A protein surface that mixes oily side chains with acidic groups and exposed backbone poses a double problem: a binder has to cover the former while giving the latter partners to replace the water it pushes aside. The target here, a DUF6624 domain-containing protein from Nocardia beijingensis, offers such a surface to a 90-residue minibinder.

The target sequence is: MPLLRQSVAEGKADRVHLAYLDDRVRTREKRPQVYGTQSLGLGGQICLLPIETLGRVNDRRAELGLPPLKEEDIANAWTIDEILVLSITY

The binder starts as: NNSLRKVKLRVIVFDENGVELGVSEIEIAEDEVRLVVFKKHGLVLIINRKRRRIILVSRNAAVFAPFKPEGEVTVTLDGKTYTIRFERLN

A model of the two together, with the target as the first chain:
Amino acid sequence: MPLLRQSVAEGKADRVHLAYLDDRVRTREKRPQVYGTQSLGLGGQICLLPIETLGRVNDRRAELGLPPLKEEDIANAWTIDEILVLSITY
Amino acid sequence: NNSLRKVKLRVIVFDENGVELGVSEIEIAEDEVRLVVFKKHGLVLIINRKRRRIILVSRNAAVFAPFKPEGEVTVTLDGKTYTIRFERLN
Repeated sequence: MPLLRQSVAEGKADRVHLAYLDDRVRTREKRPQVYGTQSLGLGGQICLLPIETLGRVNDRRAELGLPPLKEEDIANAWTIDEILVLSITY
Repeated sequence: NNSLRKVKLRVIVFDENGVELGVSEIEIAEDEVRLVVFKKHGLVLIINRKRRRIILVSRNAAVFAPFKPEGEVTVTLDGKTYTIRFERLN
């Protein structure tokens, strides 16, 4: 039983790591993130980068055992259109 | 076709002394994001009509505020105060 519990814990940690990497790649490519692991801060105002299907993000996080995002933080996330227009300028 | 309903707005930005920094006219549909550049002052204004918000951006700072299609909002960015006025033109 100890090896099985360790194997499950390692598998879950691998999925969380892959989730962070997936979100990092997506945000570098200016695509919405899946799990809401990436943020952009300008002058101390830190907000989540765009998130795919906002209403389901905490369900996706729960599947990985990640704590839920606060509803305020979800509401204040950057939109993809805002990031795209900002990218044209900067 | 509801996506074609645009409002025409005059956007005016003032500094803390009431000095006009720039004026622009835009058209923006209900589901659009528009960008106004005030190059001489290093400022960019993002207008997100769908999310009912604006974002004033400088070189390395941003501030979020409500979008008022006819009215003013005052924001502080990098220790400087700006007033952003919208005037409905149509």

Every structure and effect described here is predicted, and none comes from measurement.

At the outset, the binder's V33, L35, I46 and I55 lie against a largely helical stretch of the target that includes W78, E82, V85 and L86. Beside them, binder N48, R51 and R53 make polar contacts, while A62 and F64 reach the target's strands. Each trial makes substitutions in the binder, always starting from the best design so far.

## Trial 1: V44K

How does V44K affect the binder's affinity for the target? Predicted affinity increases, and K44 is carried forward. The valine, on the binder's fourth strand, rests against target Y90, whereas the lysine only grazes target L86, T89 and Y90. Binder I46 gains a contact with target E82, which may help, but the lysine's own contacts do not explain the improvement.

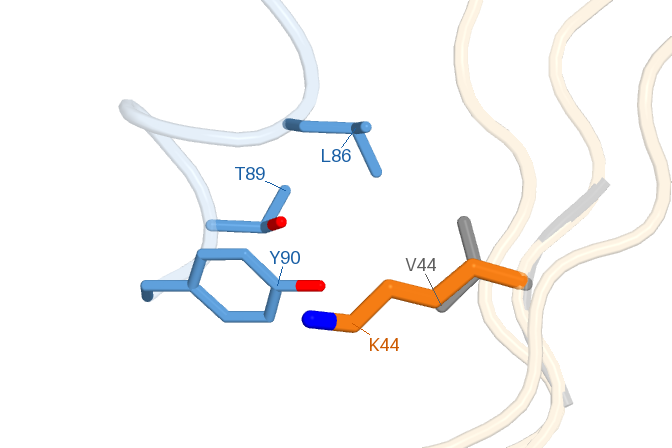
V44K is shown beside target L86, T89 and Y90, with the old side chain gray, the new one orange and the target's residues blue. In every panel, a dashed line is a polar contact in that particular model; the text counts only contacts that most of the models share.

## Trial 2: I46Y/A62G

What consequence does I46Y/A62G have for binding? Modelled binding becomes far weaker, and the binder can no longer be placed reliably. Beforehand, I46 on the fourth strand nestles against target E82, V85 and L86, and A62 on the sixth touches target L42 and W78. Tyrosine may crowd the helix, while glycine removes a methyl group and may loosen its strand. Either could be responsible.

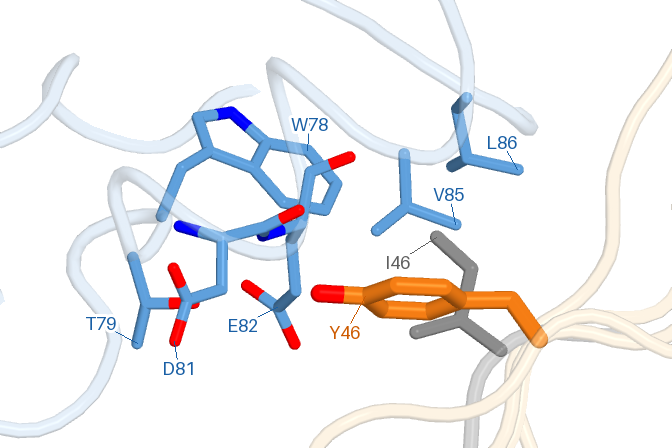
I46Y is shown among target W78, T79, D81, E82, V85 and L86.

## Trial 3: N48L/R51M

How does N48L/R51M change binding? It severely erodes predicted binding, leaving no trustworthy model of the complex. N48, on the fourth strand, hydrogen-bonds to target E82, and R51, in the following loop, bonds to the backbone of target A75 and lies against T79. Neither new side chain can donate a hydrogen bond, so those target groups plausibly lose their partners.

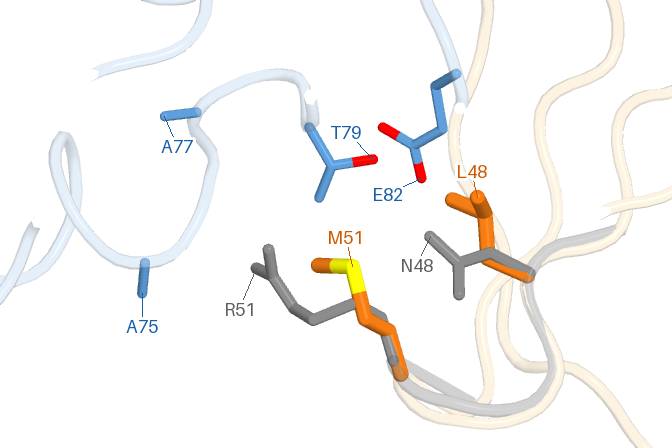
N48L/R51M is laid onto the earlier design's pose, near target A75, A77, T79 and E82.

## Trial 4: N60T

If we swap in N60T, does the binder hold onto the target any differently? Not really; the computed hold is about the same, and N60 stays. This loop residue hydrogen-bonds to target G43 backbone to backbone. Threonine offers the same backbone atoms and keeps the bond.

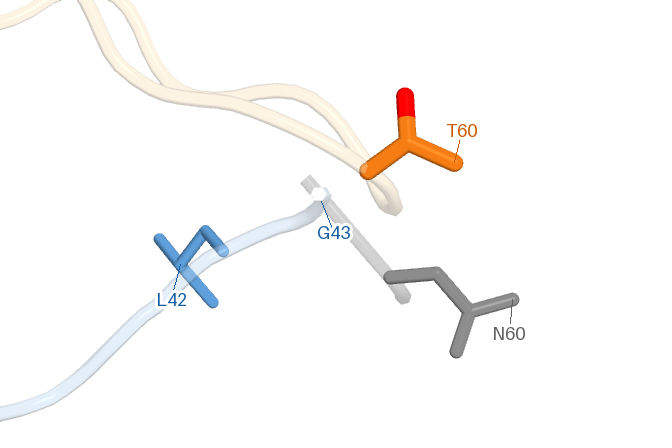
N60T is shown next to target L42 and G43.

## Trial 5: R51K/F64Q

Does R51K/F64Q retain, exceed or fall short of the binding of the best design so far? It is predicted to fall short. Lysine preserves the arginine's contacts with target A75 and T79. On the sixth strand, F64 leans on target C47 and W78, while glutamine keeps W78, trades C47 for Q45 and bonds to the backbone of N76. The lost aromatic ring is the likelier cause, though the pair does not isolate it.

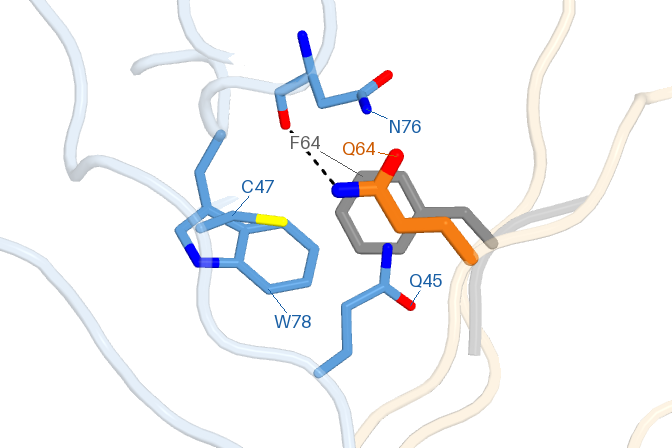
F64Q is shown with target Q45, C47, N76 and W78.

## Trial 6: R51M/A61N

What binding outcome should we expect from R51M/A61N? The prediction is diminished binding. Methionine still covers target T79 but loses the bond to the A75 backbone. Binder loop position 61 only skims the region around target G43, as either residue. The missing hydrogen bond is therefore a reasonable suspect. The loss is milder than with N48L/R51M, which suggests that N48L does harm of its own.

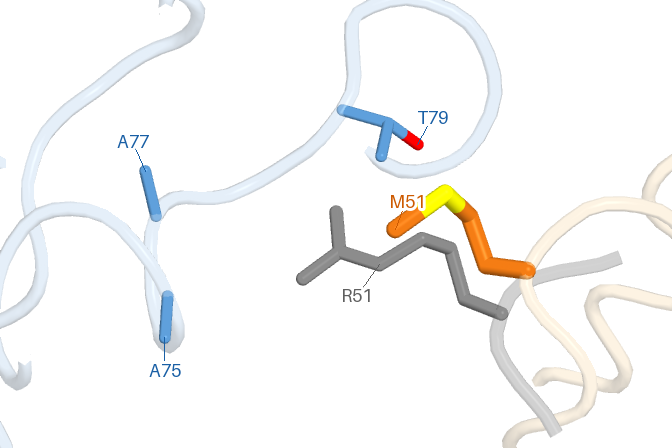
R51M is shown beside target A75, A77 and T79.

## Trial 7: L35F

What effect does L35F have on affinity? The prediction shows no discernible effect, so L35 remains. On the third strand, leucine touches target V85 and T89, and phenylalanine touches V85 and I88. Binder K44 and R51 gain hydrogen bonds to the target's backbone, but binder V33 loses contact with target E82 and V85. The gains and losses may cancel.

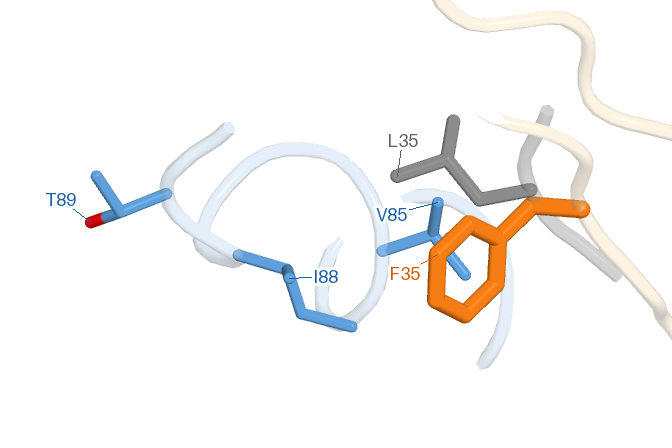
L35F is shown against target V85, I88 and T89.

## Trial 8: K44R

What follows for binding from K44R? Modelled binding is essentially unchanged, and lysine stays. Arginine settles against target L86 and hydrogen-bonds to its backbone, where lysine only brushes the surface. A new bond need not bring a net gain, perhaps because it merely replaces one made with water.

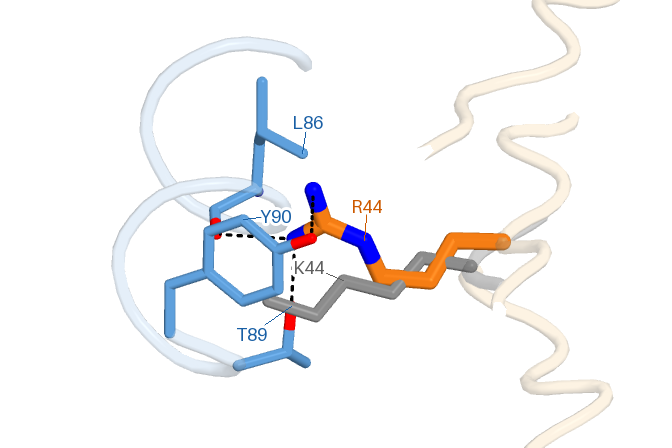
K44R is shown near target L86, T89 and Y90.

## Trial 9: A62L/V63M

Briefly, how does A62L/V63M alter binding? It boosts predicted binding, and both substitutions are carried forward. Leucine keeps the alanine's contacts with target L42 and W78 and also reaches Q45. Its neighbour on the sixth strand makes only glancing contact with target Q45, whether valine or methionine. Fuller coverage of a largely nonpolar patch by L62 is the natural explanation, but M63 may contribute.

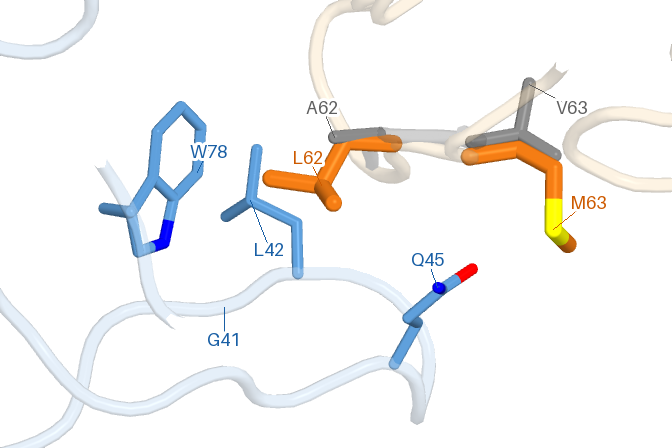
A62L/V63M is shown with target G41, L42, Q45 and W78.

## Trial 10: N48F

With N48F in place, does the binder hold on any differently? Yes, its predicted hold is far poorer, with no dependable bound arrangement. In the best design so far, the small amide of N48 hydrogen-bonds to both target T79 and E82. Phenylalanine is bulkier and can make neither bond. Together with the earlier leucine variant, this points to a need for polar chemistry here.

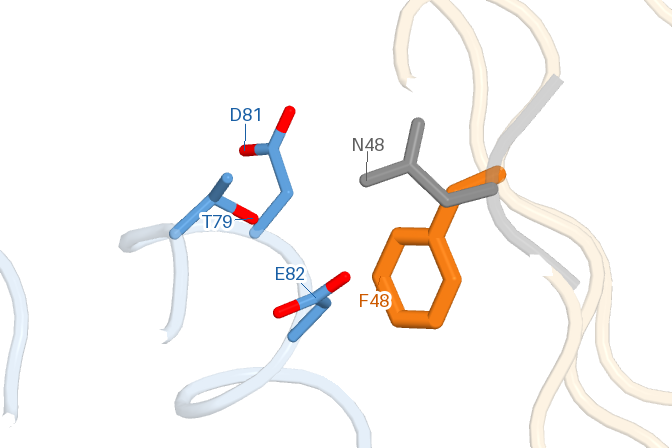
N48F is shown beside target T79, D81 and E82.

## Trial 11: N60Y

Does N60Y match, surpass or trail the best design so far? It roughly matches it in computed binding and is not adopted. Tyrosine gives up the backbone bond to target G43 and makes only faint contact there and at L42, while binder V57 gains contact with target L86. Either that bond matters little or the new contact compensates.

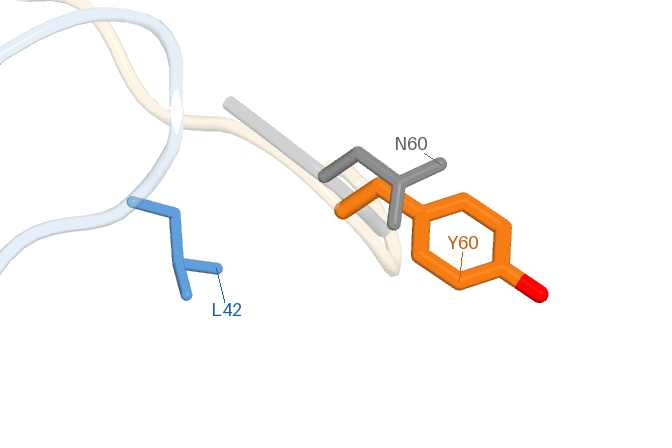
N60Y is shown near target L42.

## Trial 12: R53L

What is the expected outcome of R53L? Predicted binding is greatly diminished, and no convincing complex emerges. From the fifth strand, R53 forms a salt bridge with target E82 and a hydrogen bond to the backbone of A77. Leucine is shorter and uncharged, so it probably leaves the target's acid without a countercharge, which is costly when water is excluded.

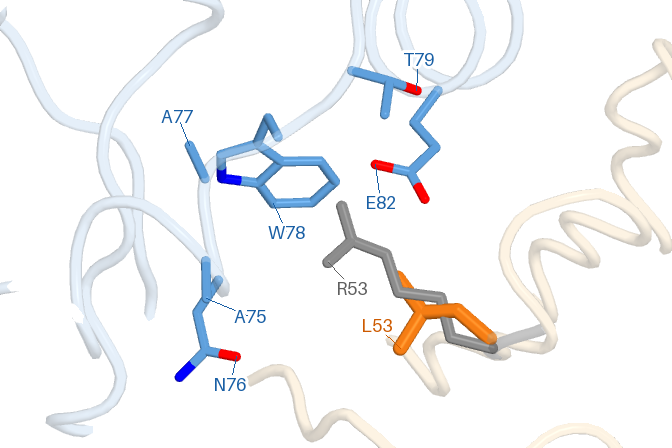
R53L is laid onto the earlier design's pose, among target A75, N76, A77, W78, T79 and E82.

## Trial 13: N60D

How does affinity respond to N60D? Computed affinity shows no clear change, and N60 is retained. Aspartate keeps the backbone bond to target G43. Its negative charge seems to matter little, as one would expect of a side chain with no close partner on the target.

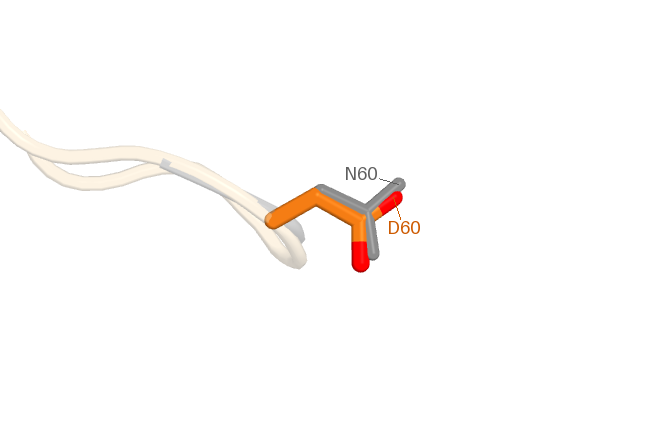
N60D is shown alone, with no target residue close enough to be drawn.

## Trial 14: L35R/F64Y

What does L35R/F64Y do to binding? Binding becomes weaker in the model. Arginine keeps the leucine's contact with target V85 and bonds to its backbone, but loses T89. Tyrosine stays on target C47 and exchanges W78 for contact and a backbone hydrogen bond with N76. Elsewhere, binder I46 parts from target E82, and binder N48 loses its bond to target T79. The new polar contacts apparently fail to repay these losses, though neither substitution can be blamed alone.

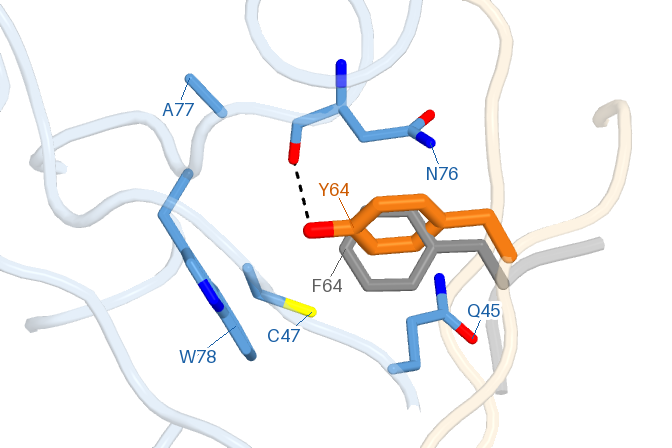
F64Y is shown with target Q45, C47, N76, A77 and W78.

## Trial 15: I46V

Put simply, how does I46V change binding? It boosts modelled binding, and V46 is carried forward. One carbon smaller, valine keeps contact with target V85 and L86 but no longer presses on E82. Binder V57 now meets target L86, the backbone bond to target G43 passes from binder N60 to L62, and binder L35 leaves target T89. A compact side chain may let the sheet settle more comfortably against the helix, which would also fit the result with I46Y/A62G.

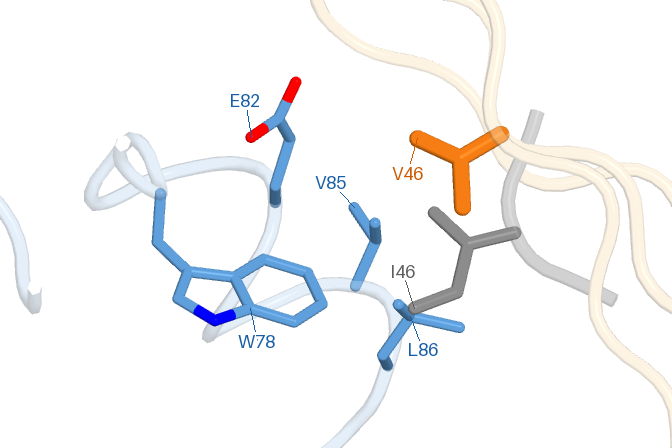
I46V is shown against target W78, E82, V85 and L86.

## Trial 16: F64S

If we introduce F64S, does the binder's grip change? Yes, it is predicted to loosen. Phenylalanine covers target C47, whereas serine scarcely reaches target Q45, and the backbone bond between binder L62 and target G43 disappears too. This single substitution supports a preference for a large nonpolar side chain, consistent with the variants carrying the more polar glutamine and tyrosine.

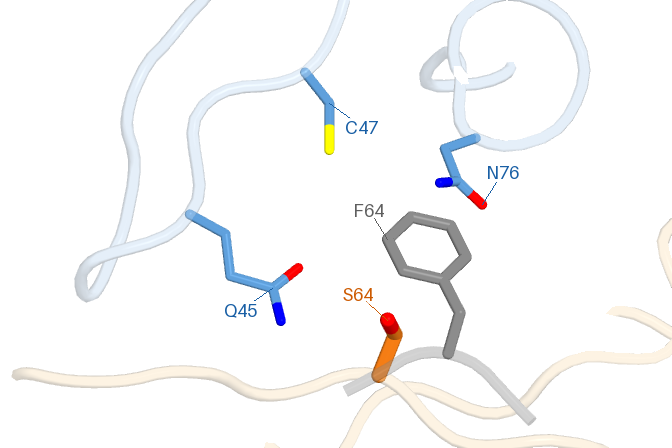
F64S is shown near target Q45, C47 and N76.

## Trial 17: L35I

Does L35I retain, exceed or fall below the binding of the best design so far? It retains it, by prediction, so leucine stays. Both isomers rest on target V85, and the position of the branch appears unimportant for this contact.

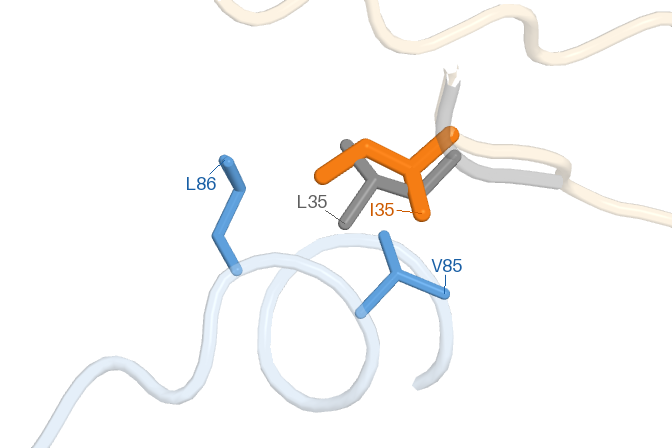
L35I is shown beside target V85 and L86.

## Trial 18: L62Y

What should we expect of binding with L62Y? It is predicted to be about unchanged, and L62 is kept. Leucine touches target L42, G43, Q45 and W78. Tyrosine extends to target L40 and C47, hydrogen-bonding to their backbones and to W78, while the G43 backbone bond returns to binder N60. Binder K44 and V46 also gain contacts, but N48 loses its bond to target T79. That loss and the cost of burying a hydroxyl may offset the richer interface.

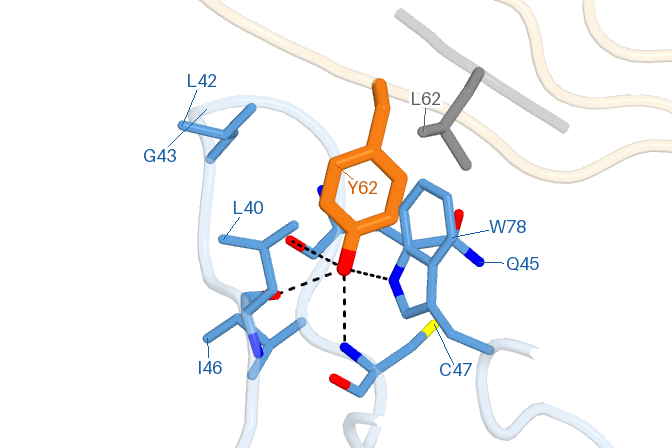
L62Y is shown among target L40, L42, G43, Q45, C47 and W78.

## What the target favors

The best design overall comes from trial 15, carries V44K/I46V/A62L/V63M, and is predicted to bind far better than the starting design, with a confidently modelled interface.

Its sequence is: NNSLRKVKLRVIVFDENGVELGVSEIEIAEDEVRLVVFKKHGLKLVINRKRRRIILVSRNALMFAPFKPEGEVTVTLDGKTYTIRFERLN

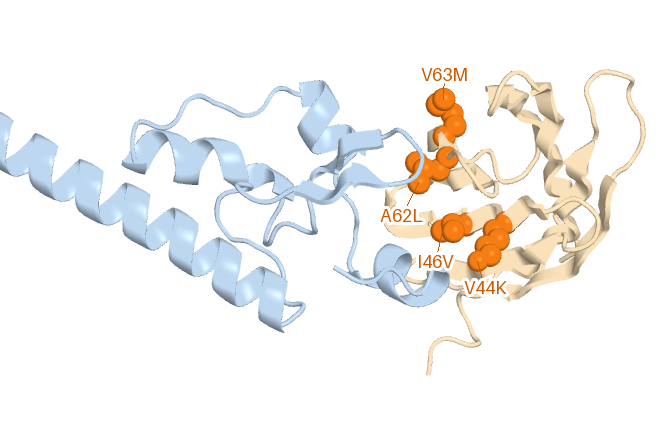
The whole final complex is shown with the target pale blue, the binder pale orange and the side chains that differ from the start as orange spheres.

The predictions favor a polar center on the binder: a small amide at 48 for target T79 and E82, arginine at 53 for E82 and the nearby backbone, and probably a hydrogen-bond donor at 51 for target A75. Around it they favor nonpolar packing. Binder V33, L35, V46, I55 and V57 cover the target from W78 to L86, with valine preferred to isoleucine at 46. Toward the target's strands, they favor phenylalanine at binder position 64 and leucine at 62, whose gain is seen only together with M63.

At binder position 44, lysine is preferred to valine, and arginine does about as well. Position 60 tolerates varied side chains, and 35 accepts several hydrophobic ones. The changes to avoid, on these predictions, are hydrophobic replacements at 48 or 53, small or polar residues at 64, and possibly a bulky ring at 46 or glycine at 62.